Scientist: The target is bacterial small ribosomal subunit protein bS18: MAIMKRRKKRKGCSFCQEKATGIDYKDTRKLQRYLTDRGKILPRRVTGNCAKHQRALTVAVKRSRIVALLPFVNE

The starting antibody Fv, numbered sequentially along each chain, is: VH: QVQLVQSGAEVKKPGASVKVSCKAFGYTFTKYDLHWVRQAPGQGLEWVGWIDPLGGFKRYAQKFQGRVTMTRDTSISTAYMELSRLRSDDTAVYYCARYKKRGDSYYQDYWGQGTMVTVSS VL: DIQMTQSPSSVSASVGDRVTIACQASQSISNYLNWYQQRPGKAPQLLIYKASTLQSGVPSRFSGSGSGTDFTLTINSLQPEDFATYYCQQDLLWPLTFGGGTKLEIK

A model of the two together, with the target as the first chain:
Amino acid sequence: MAIMKRRKKRKGCSFCQEKATGIDYKDTRKLQRYLTDRGKILPRRVTGNCAKHQRALTVAVKRSRIVALLPFVNE
Amino acid sequence: QVQLVQSGAEVKKPGASVKVSCKAFGYTFTKYDLHWVRQAPGQGLEWVGWIDPLGGFKRYAQKFQGRVTMTRDTSISTAYMELSRLRSDDTAVYYCARYKKRGDSYYQDYWGQGTMVTVSS
Amino acid sequence: DIQMTQSPSSVSASVGDRVTIACQASQSISNYLNWYQQRPGKAPQLLIYKASTLQSGVPSRFSGSGSGTDFTLTINSLQPEDFATYYCQQDLLWPLTFGGGTKLEIK
């Protein structure tokens, strides 16, 4: 018998701890937590986010740039 | 009910360091970012940076990068701001403030009483 | 960084007067603007967030308006406790930035 129990996401993933259903692209203060000073998205090993939420973060950041709430990467 | 209590006034010489504490009461310390804002005598407010007590994430204003360190001890609900290589223009009252979210907006809803740091030669 | 410019830097007024304080952002901040009041010797206190929403416990004689780059704080029928310094603050992007302040003095 194999009951597939959904594993709890990584302990450091704040979105998992909040039981977030999605990531709000309008919440720039939340999004900026996961960006460098130049606006680049921090890698997963630094953010501590699970793979699912890291991908959702990337989508939200790109949407936020398109609507001009966040700047694009400035190198 | 919510209260932020800061450490007492400090007098320092140029080149020294200072570490200001901010103890939180009346709320879950790890649920809210804590911001540091300073105010030189007779001047306006200047944002220093923030720390997320849960994960230890932090951001500093560029002018303080390399001189400021923000830390916390979640076991005693206390945040710290350390400023090194002090100079006379660092003389200011340093405030900690709780950063609250409501919907898609954020603000500093509760402030500590302030800690005067005086840097004099 | 987003620069916040307040005007005037000070204003003298009498109890009962109506006062308007202006705040301008160097780029659009939509409506992500907060207003703080600071009485002498005290920490700042939140008055208004999201440009126009009063914080709980703030008297209705305070109001905020504006969006984009131009914002105002209006105080109707000034009271003695309103003589303080007022700061606007953008809360769209790090680093958070404050206006230079407007000191409201008794005439």

Colleague: All structures and binding effects here are computed predictions, not measurements.

Scientist: What effect do VH arginine 59 to serine, VL tyrosine 32 to methionine and VL tryptophan 94 to phenylalanine have on binding?

Colleague: Negative, by prediction, so the starting design remains the current lead. Neither design has a reliable pose, so contacts cannot explain why.

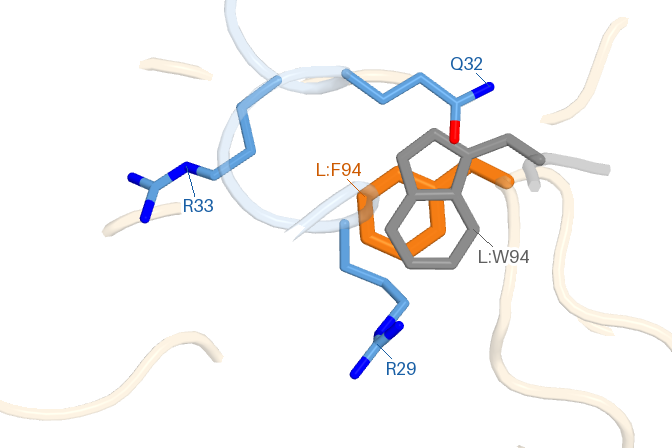
VL tryptophan 94 (gray) to phenylalanine (orange), with target Arg29, Gln32 and Arg33 in blue. Each close-up shows one of several predicted models, with close polar atoms joined by dashes; the text goes by what most predictions agree on, which may be fewer bonds.

Scientist: Which binds more tightly, the current lead or a variant with VL tyrosine 32 to aspartate and VL leucine 93 to phenylalanine?

Colleague: The lead is predicted to. With these CDR-L1 and CDR-L3 replacements, the antibody's placement stays uncertain.

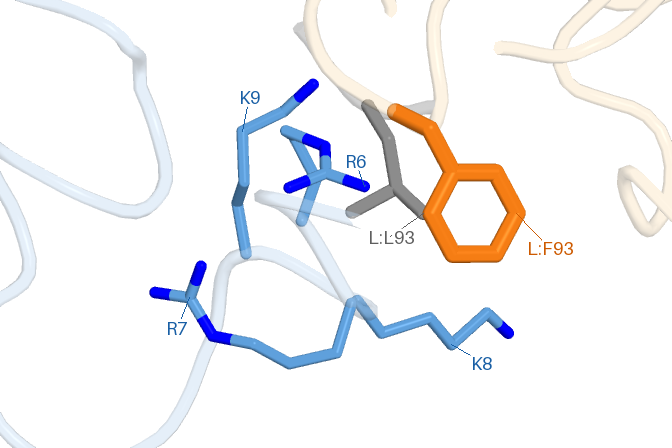
VL leucine 93 to phenylalanine, with target Arg6, Arg7, Lys8 and Lys9, the old binder overlaid on the new pose.

Scientist: Where does a variant with VH aspartate 52 to glycine, VH arginine 59 to tyrosine and VL leucine 93 to glutamate stand?

Colleague: Behind the current lead in predicted binding. These CDR-H2 and CDR-L3 replacements also give no dependable pose to interpret.

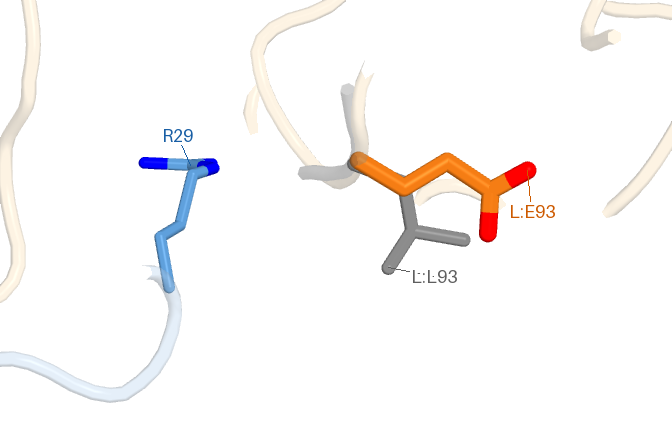
VL leucine 93 to glutamate, with target Arg29, the old binder overlaid on the new pose.

Scientist: Is VH aspartate 104 to asparagine harmful or helpful?

Colleague: Helpful, the predictions say, and it becomes the current lead. A credible pose appears, with this CDR-H3 asparagine resting against target Lys26 and Asp27. That packing may steady the loop, though the aspartate's contacts are unknown.

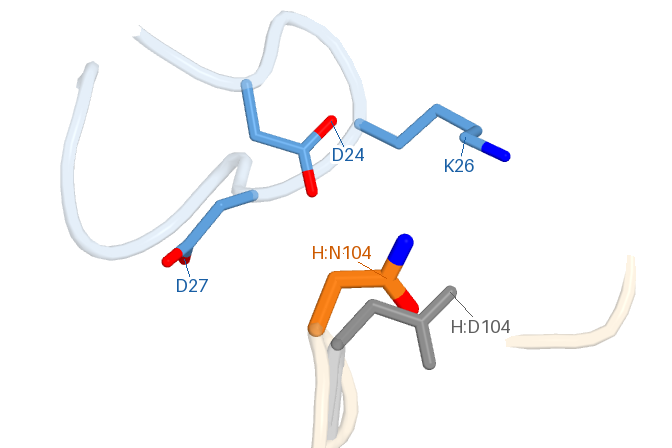
VH aspartate 104 to asparagine, with target Asp24, Lys26 and Asp27.

Scientist: How does combining VH arginine 59 to aspartate, VH asparagine 104 to lysine and VL tyrosine 32 to aspartate stack up?

Colleague: Far behind in predicted binding, with no trustworthy pose. In the lead, VH Arg59 only grazes the target, VH Asn104 packs against it, and VL Tyr32 hydrogen-bonds to target Lys26's backbone while touching Leu69. No single replacement can be blamed.

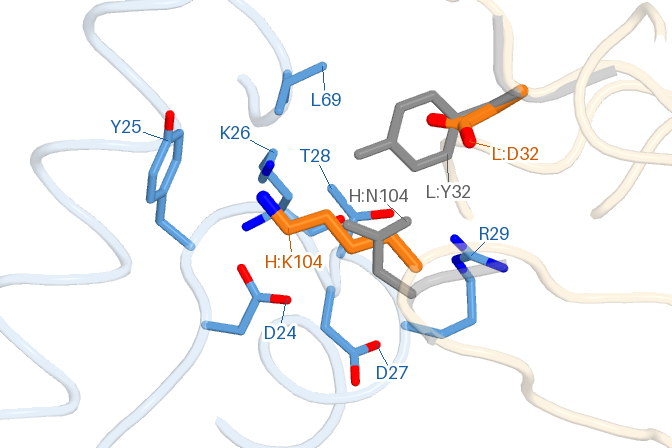
VH asparagine 104 to lysine and VL tyrosine 32 to aspartate, overlaid on the earlier pose, with target Asp24 through Arg29 and Leu69.

Scientist: Is VL tyrosine 32 to lysine affinity-enhancing, affinity-reducing or neutral?

Colleague: Affinity-reducing, as computed. Lysine keeps the bond to target Lys26's backbone but loses Leu69, suggesting that the ring's hydrophobic packing matters. New contacts from VH Arg59 to target Leu35 and VL Asp91 to target Arg29 do not compensate.

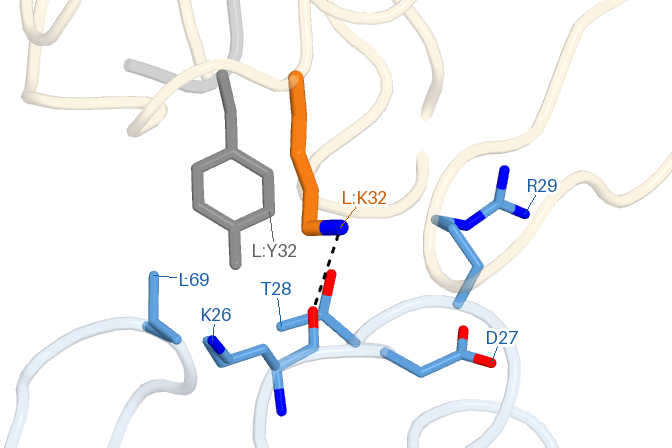
VL tyrosine 32 to lysine, with target Lys26 through Arg29 and Leu69.

Scientist: What is the effect of VL leucine 92 to asparagine?

Colleague: Negative for predicted binding. This position keeps its backbone bond to target Thr28 but loses the one to Arg29, along with packing against Thr28 and Leu69. A polar amide probably suits that patch poorly. Other contacts rearrange, with VH Tyr99 and VL Tyr32 losing hydrogen bonds.

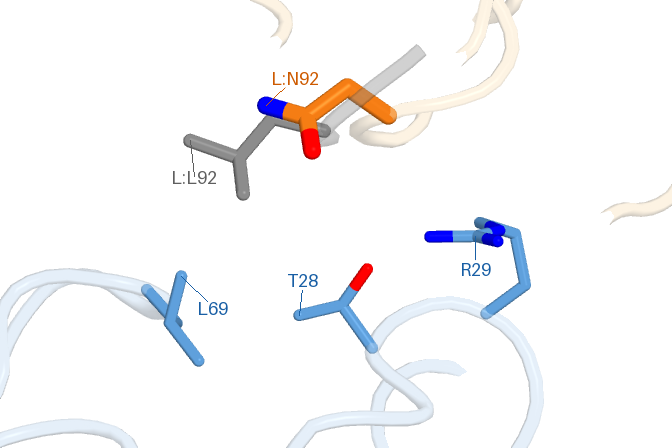
VL leucine 92 to asparagine, with target Thr28, Arg29 and Leu69.

Scientist: Which binds more tightly, the current lead or a variant with VH phenylalanine 57 to tryptophan and VL tyrosine 32 to alanine?

Colleague: The lead, by prediction. Tryptophan lies against target Arg33, which phenylalanine only brushes, but alanine gives up tyrosine's contacts. The pose shifts, and VL Leu92 leaves target Leu69. Those losses may outweigh the gain, though neither replacement is isolated.

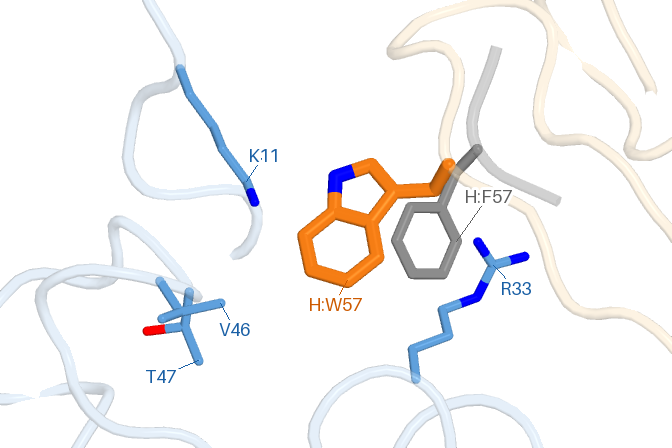
VH phenylalanine 57 to tryptophan, with target Lys11, Arg33, Val46 and Thr47.

Scientist: Where does VH lysine 101 to threonine plus VL aspartate 91 to tyrosine stand?

Colleague: Far behind in modelled binding, and the pose becomes unreliable. The lead has salt bridges from VH Lys101 to target Asp27 and from VL Asp91 to target Arg29. Removing both charges plausibly hurts, but their shares cannot be separated.

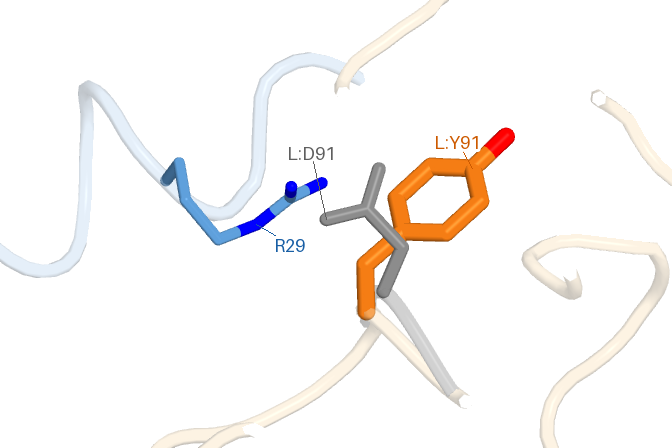
VL aspartate 91 to tyrosine, overlaid on the earlier pose, with target Arg29.

Scientist: Is VH tyrosine 99 to glutamate with VL leucine 92 to isoleucine harmful or helpful?

Colleague: Helpful, as predicted, and both enter the current lead. Glutamate trades tyrosine's hydrogen bond and packing with target Arg29 for a salt bridge, while VL Asp91 loses its own bridge there. Isoleucine still packs against target Thr28 and Leu69 but drops the backbone bond to Arg29. The new charge pairing may help, though credit belongs to the combination.

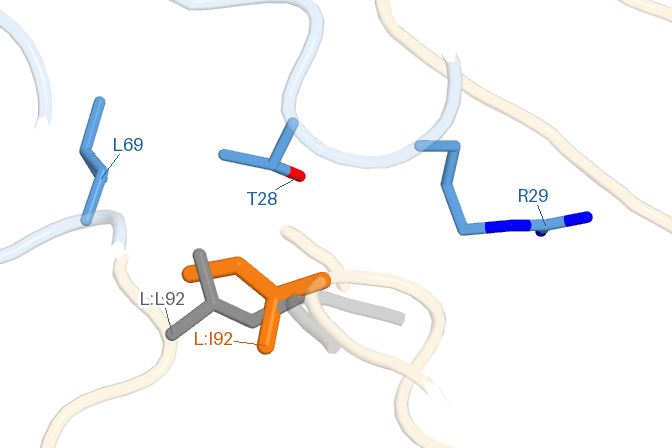
VL leucine 92 to isoleucine, with target Thr28, Arg29 and Leu69.

Scientist: How does a variant with VH asparagine 104 to lysine, VL tyrosine 32 to glutamine and VL aspartate 91 to glutamine stack up?

Colleague: Behind in predicted binding. VH Lys104 adds a salt bridge to target Asp24, and VL Gln91 hydrogen-bonds to target Arg29, but VL Gln32 makes no lasting contact. The pose moves, gaining hydrogen bonds elsewhere while VL Ile92 and Leu93 lose packing against target Thr28 and Pro71, respectively. Extra polar contacts apparently cannot offset the lost packing.

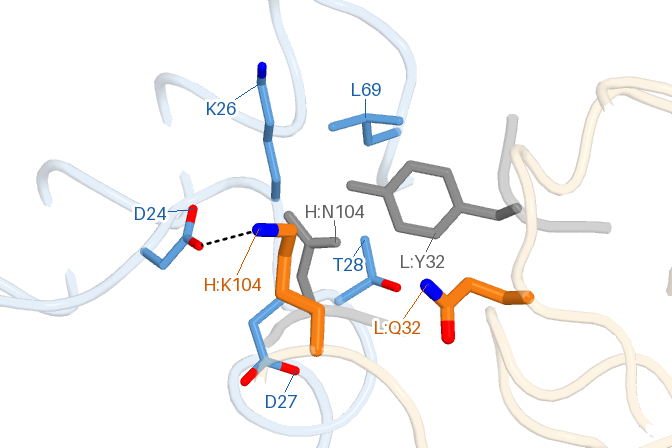
VH asparagine 104 to lysine and VL tyrosine 32 to glutamine, with target Asp24, Lys26, Asp27, Thr28 and Leu69.

Scientist: How would you classify VH glutamate 99 to aspartate?

Colleague: Strongly affinity-reducing, by prediction. The salt bridge to target Arg29 survives and VH Phe57 gains packing against target Arg33, so contacts alone do not explain it. The pose shifts, perhaps because the shorter side chain needs a less favorable arrangement to reach its partner.

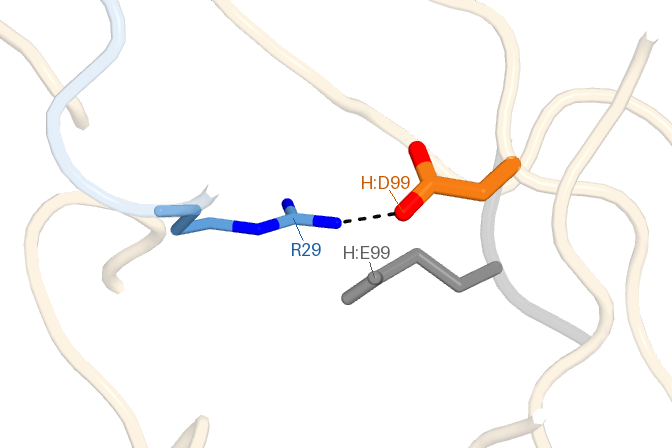
VH glutamate 99 to aspartate, with target Arg29.

Scientist: What effect do VH serine 105 to alanine, VL isoleucine 92 to leucine and VL tryptophan 94 to phenylalanine have?

Colleague: Positive for predicted binding, and all three join the current lead. VH position 105 still has no stable target contact, VL Leu92 keeps isoleucine's contacts, and VL Phe94 preserves tryptophan's with target Arg29 and Gln32. VH Phe57 now settles against target Arg33, which may contribute, but the responsible replacement is unclear.

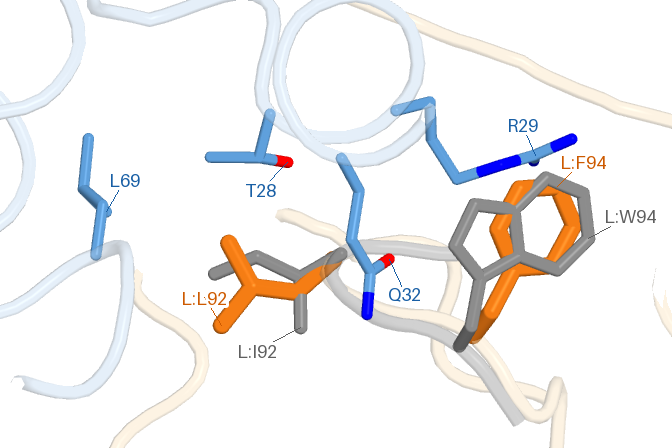
VL isoleucine 92 to leucine and VL tryptophan 94 to phenylalanine, with target Thr28, Arg29, Gln32 and Leu69.

Scientist: Which binds more tightly, the VH asparagine 104 to glutamate variant or the current lead?

Colleague: Neither; they look about equivalent in prediction, so the lead stays. Glutamate still packs against target Lys26 and Asp27, despite sitting near the like charge of Asp24. VL Leu93 gains target Leu70 while VH Phe57 loses target Arg33. Packing may matter more than charge here.

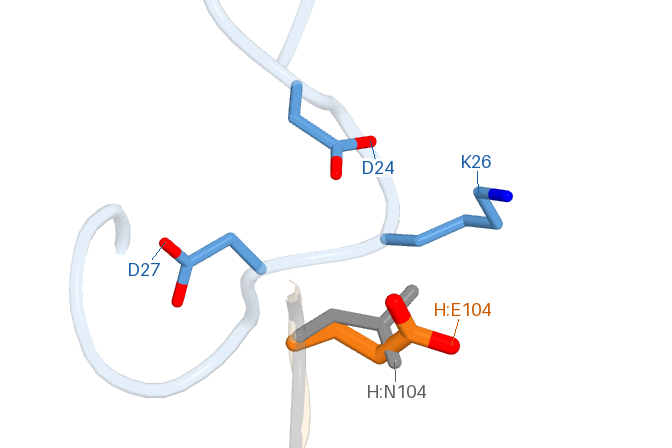
VH asparagine 104 to glutamate, with target Asp24, Lys26 and Asp27.

Scientist: Where does VH asparagine 104 to glycine with VL tyrosine 32 to phenylalanine stand?

Colleague: Far behind in computed binding. Glycine forfeits asparagine's packing. Phenylalanine, lacking the hydroxyl, loses the bond to target Lys26 and also leaves Leu69. VH Phe57 and VL Leu92 lose packing too. Either replacement could contribute.

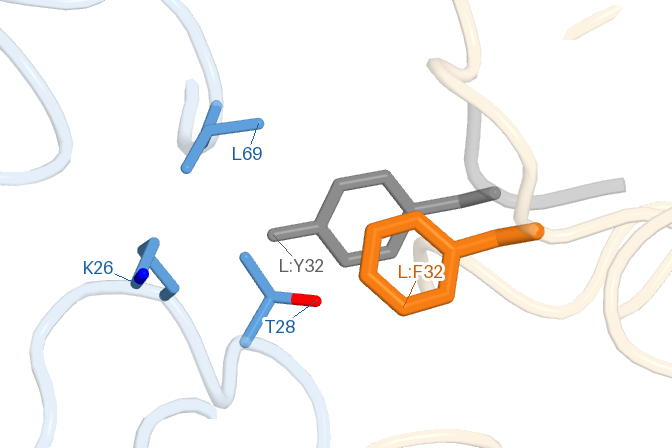
VL tyrosine 32 to phenylalanine, with target Lys26, Thr28 and Leu69.

Scientist: Which design ranks highest overall?

Colleague: The one carrying VH tyrosine 99 to glutamate, VH aspartate 104 to asparagine, VH serine 105 to alanine and VL tryptophan 94 to phenylalanine. It has a confidently modelled interface and is predicted to bind far better than the start: VH: QVQLVQSGAEVKKPGASVKVSCKAFGYTFTKYDLHWVRQAPGQGLEWVGWIDPLGGFKRYAQKFQGRVTMTRDTSISTAYMELSRLRSDDTAVYYCAREKKRGNAYYQDYWGQGTMVTVSS VL: DIQMTQSPSSVSASVGDRVTIACQASQSISNYLNWYQQRPGKAPQLLIYKASTLQSGVPSRFSGSGSGTDFTLTINSLQPEDFATYYCQQDLLFPLTFGGGTKLEIK

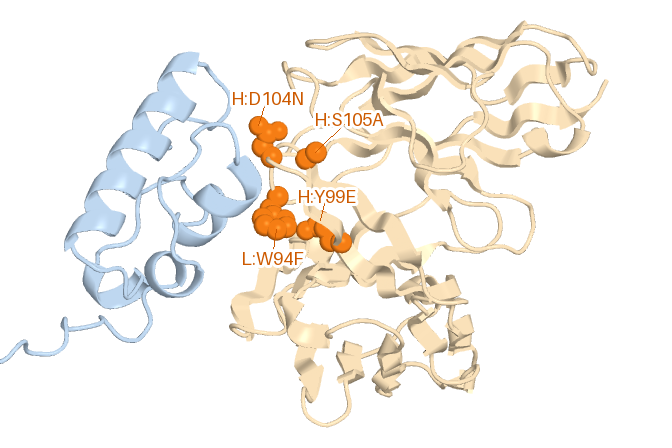
The final complex, target pale blue and binder pale orange, with side chains that differ from the start as orange spheres.

Scientist: What does this target want from a binder?

Colleague: The predictions favor complementary charges surrounded by packing. In VH, Glu99 pairs with target Arg29 and Lys101 with target Asp27, with VH Tyr106 against both partners. VH Asp52, Trp50 and Phe57 give target Arg33 an acid and aromatic rings, while VH Arg59 hydrogen-bonds to the target backbone at Gln32 and Leu35. VH position 104 favors a side chain, such as asparagine, that packs against target Lys26 and Asp27.

In VL, they favor Tyr32 for reaching both target Lys26 and Leu69, and an aliphatic residue at 92 against target Thr28 and Leu69. Hydrophobic VL Leu93, Phe94 and Leu96 together cover target Arg29, Gln32 and Pro71.

They disfavor shortening VH Glu99, replacing VL Tyr32, putting a polar amide at VL 92, or removing the charges of VH Lys101 and VL Asp91 together.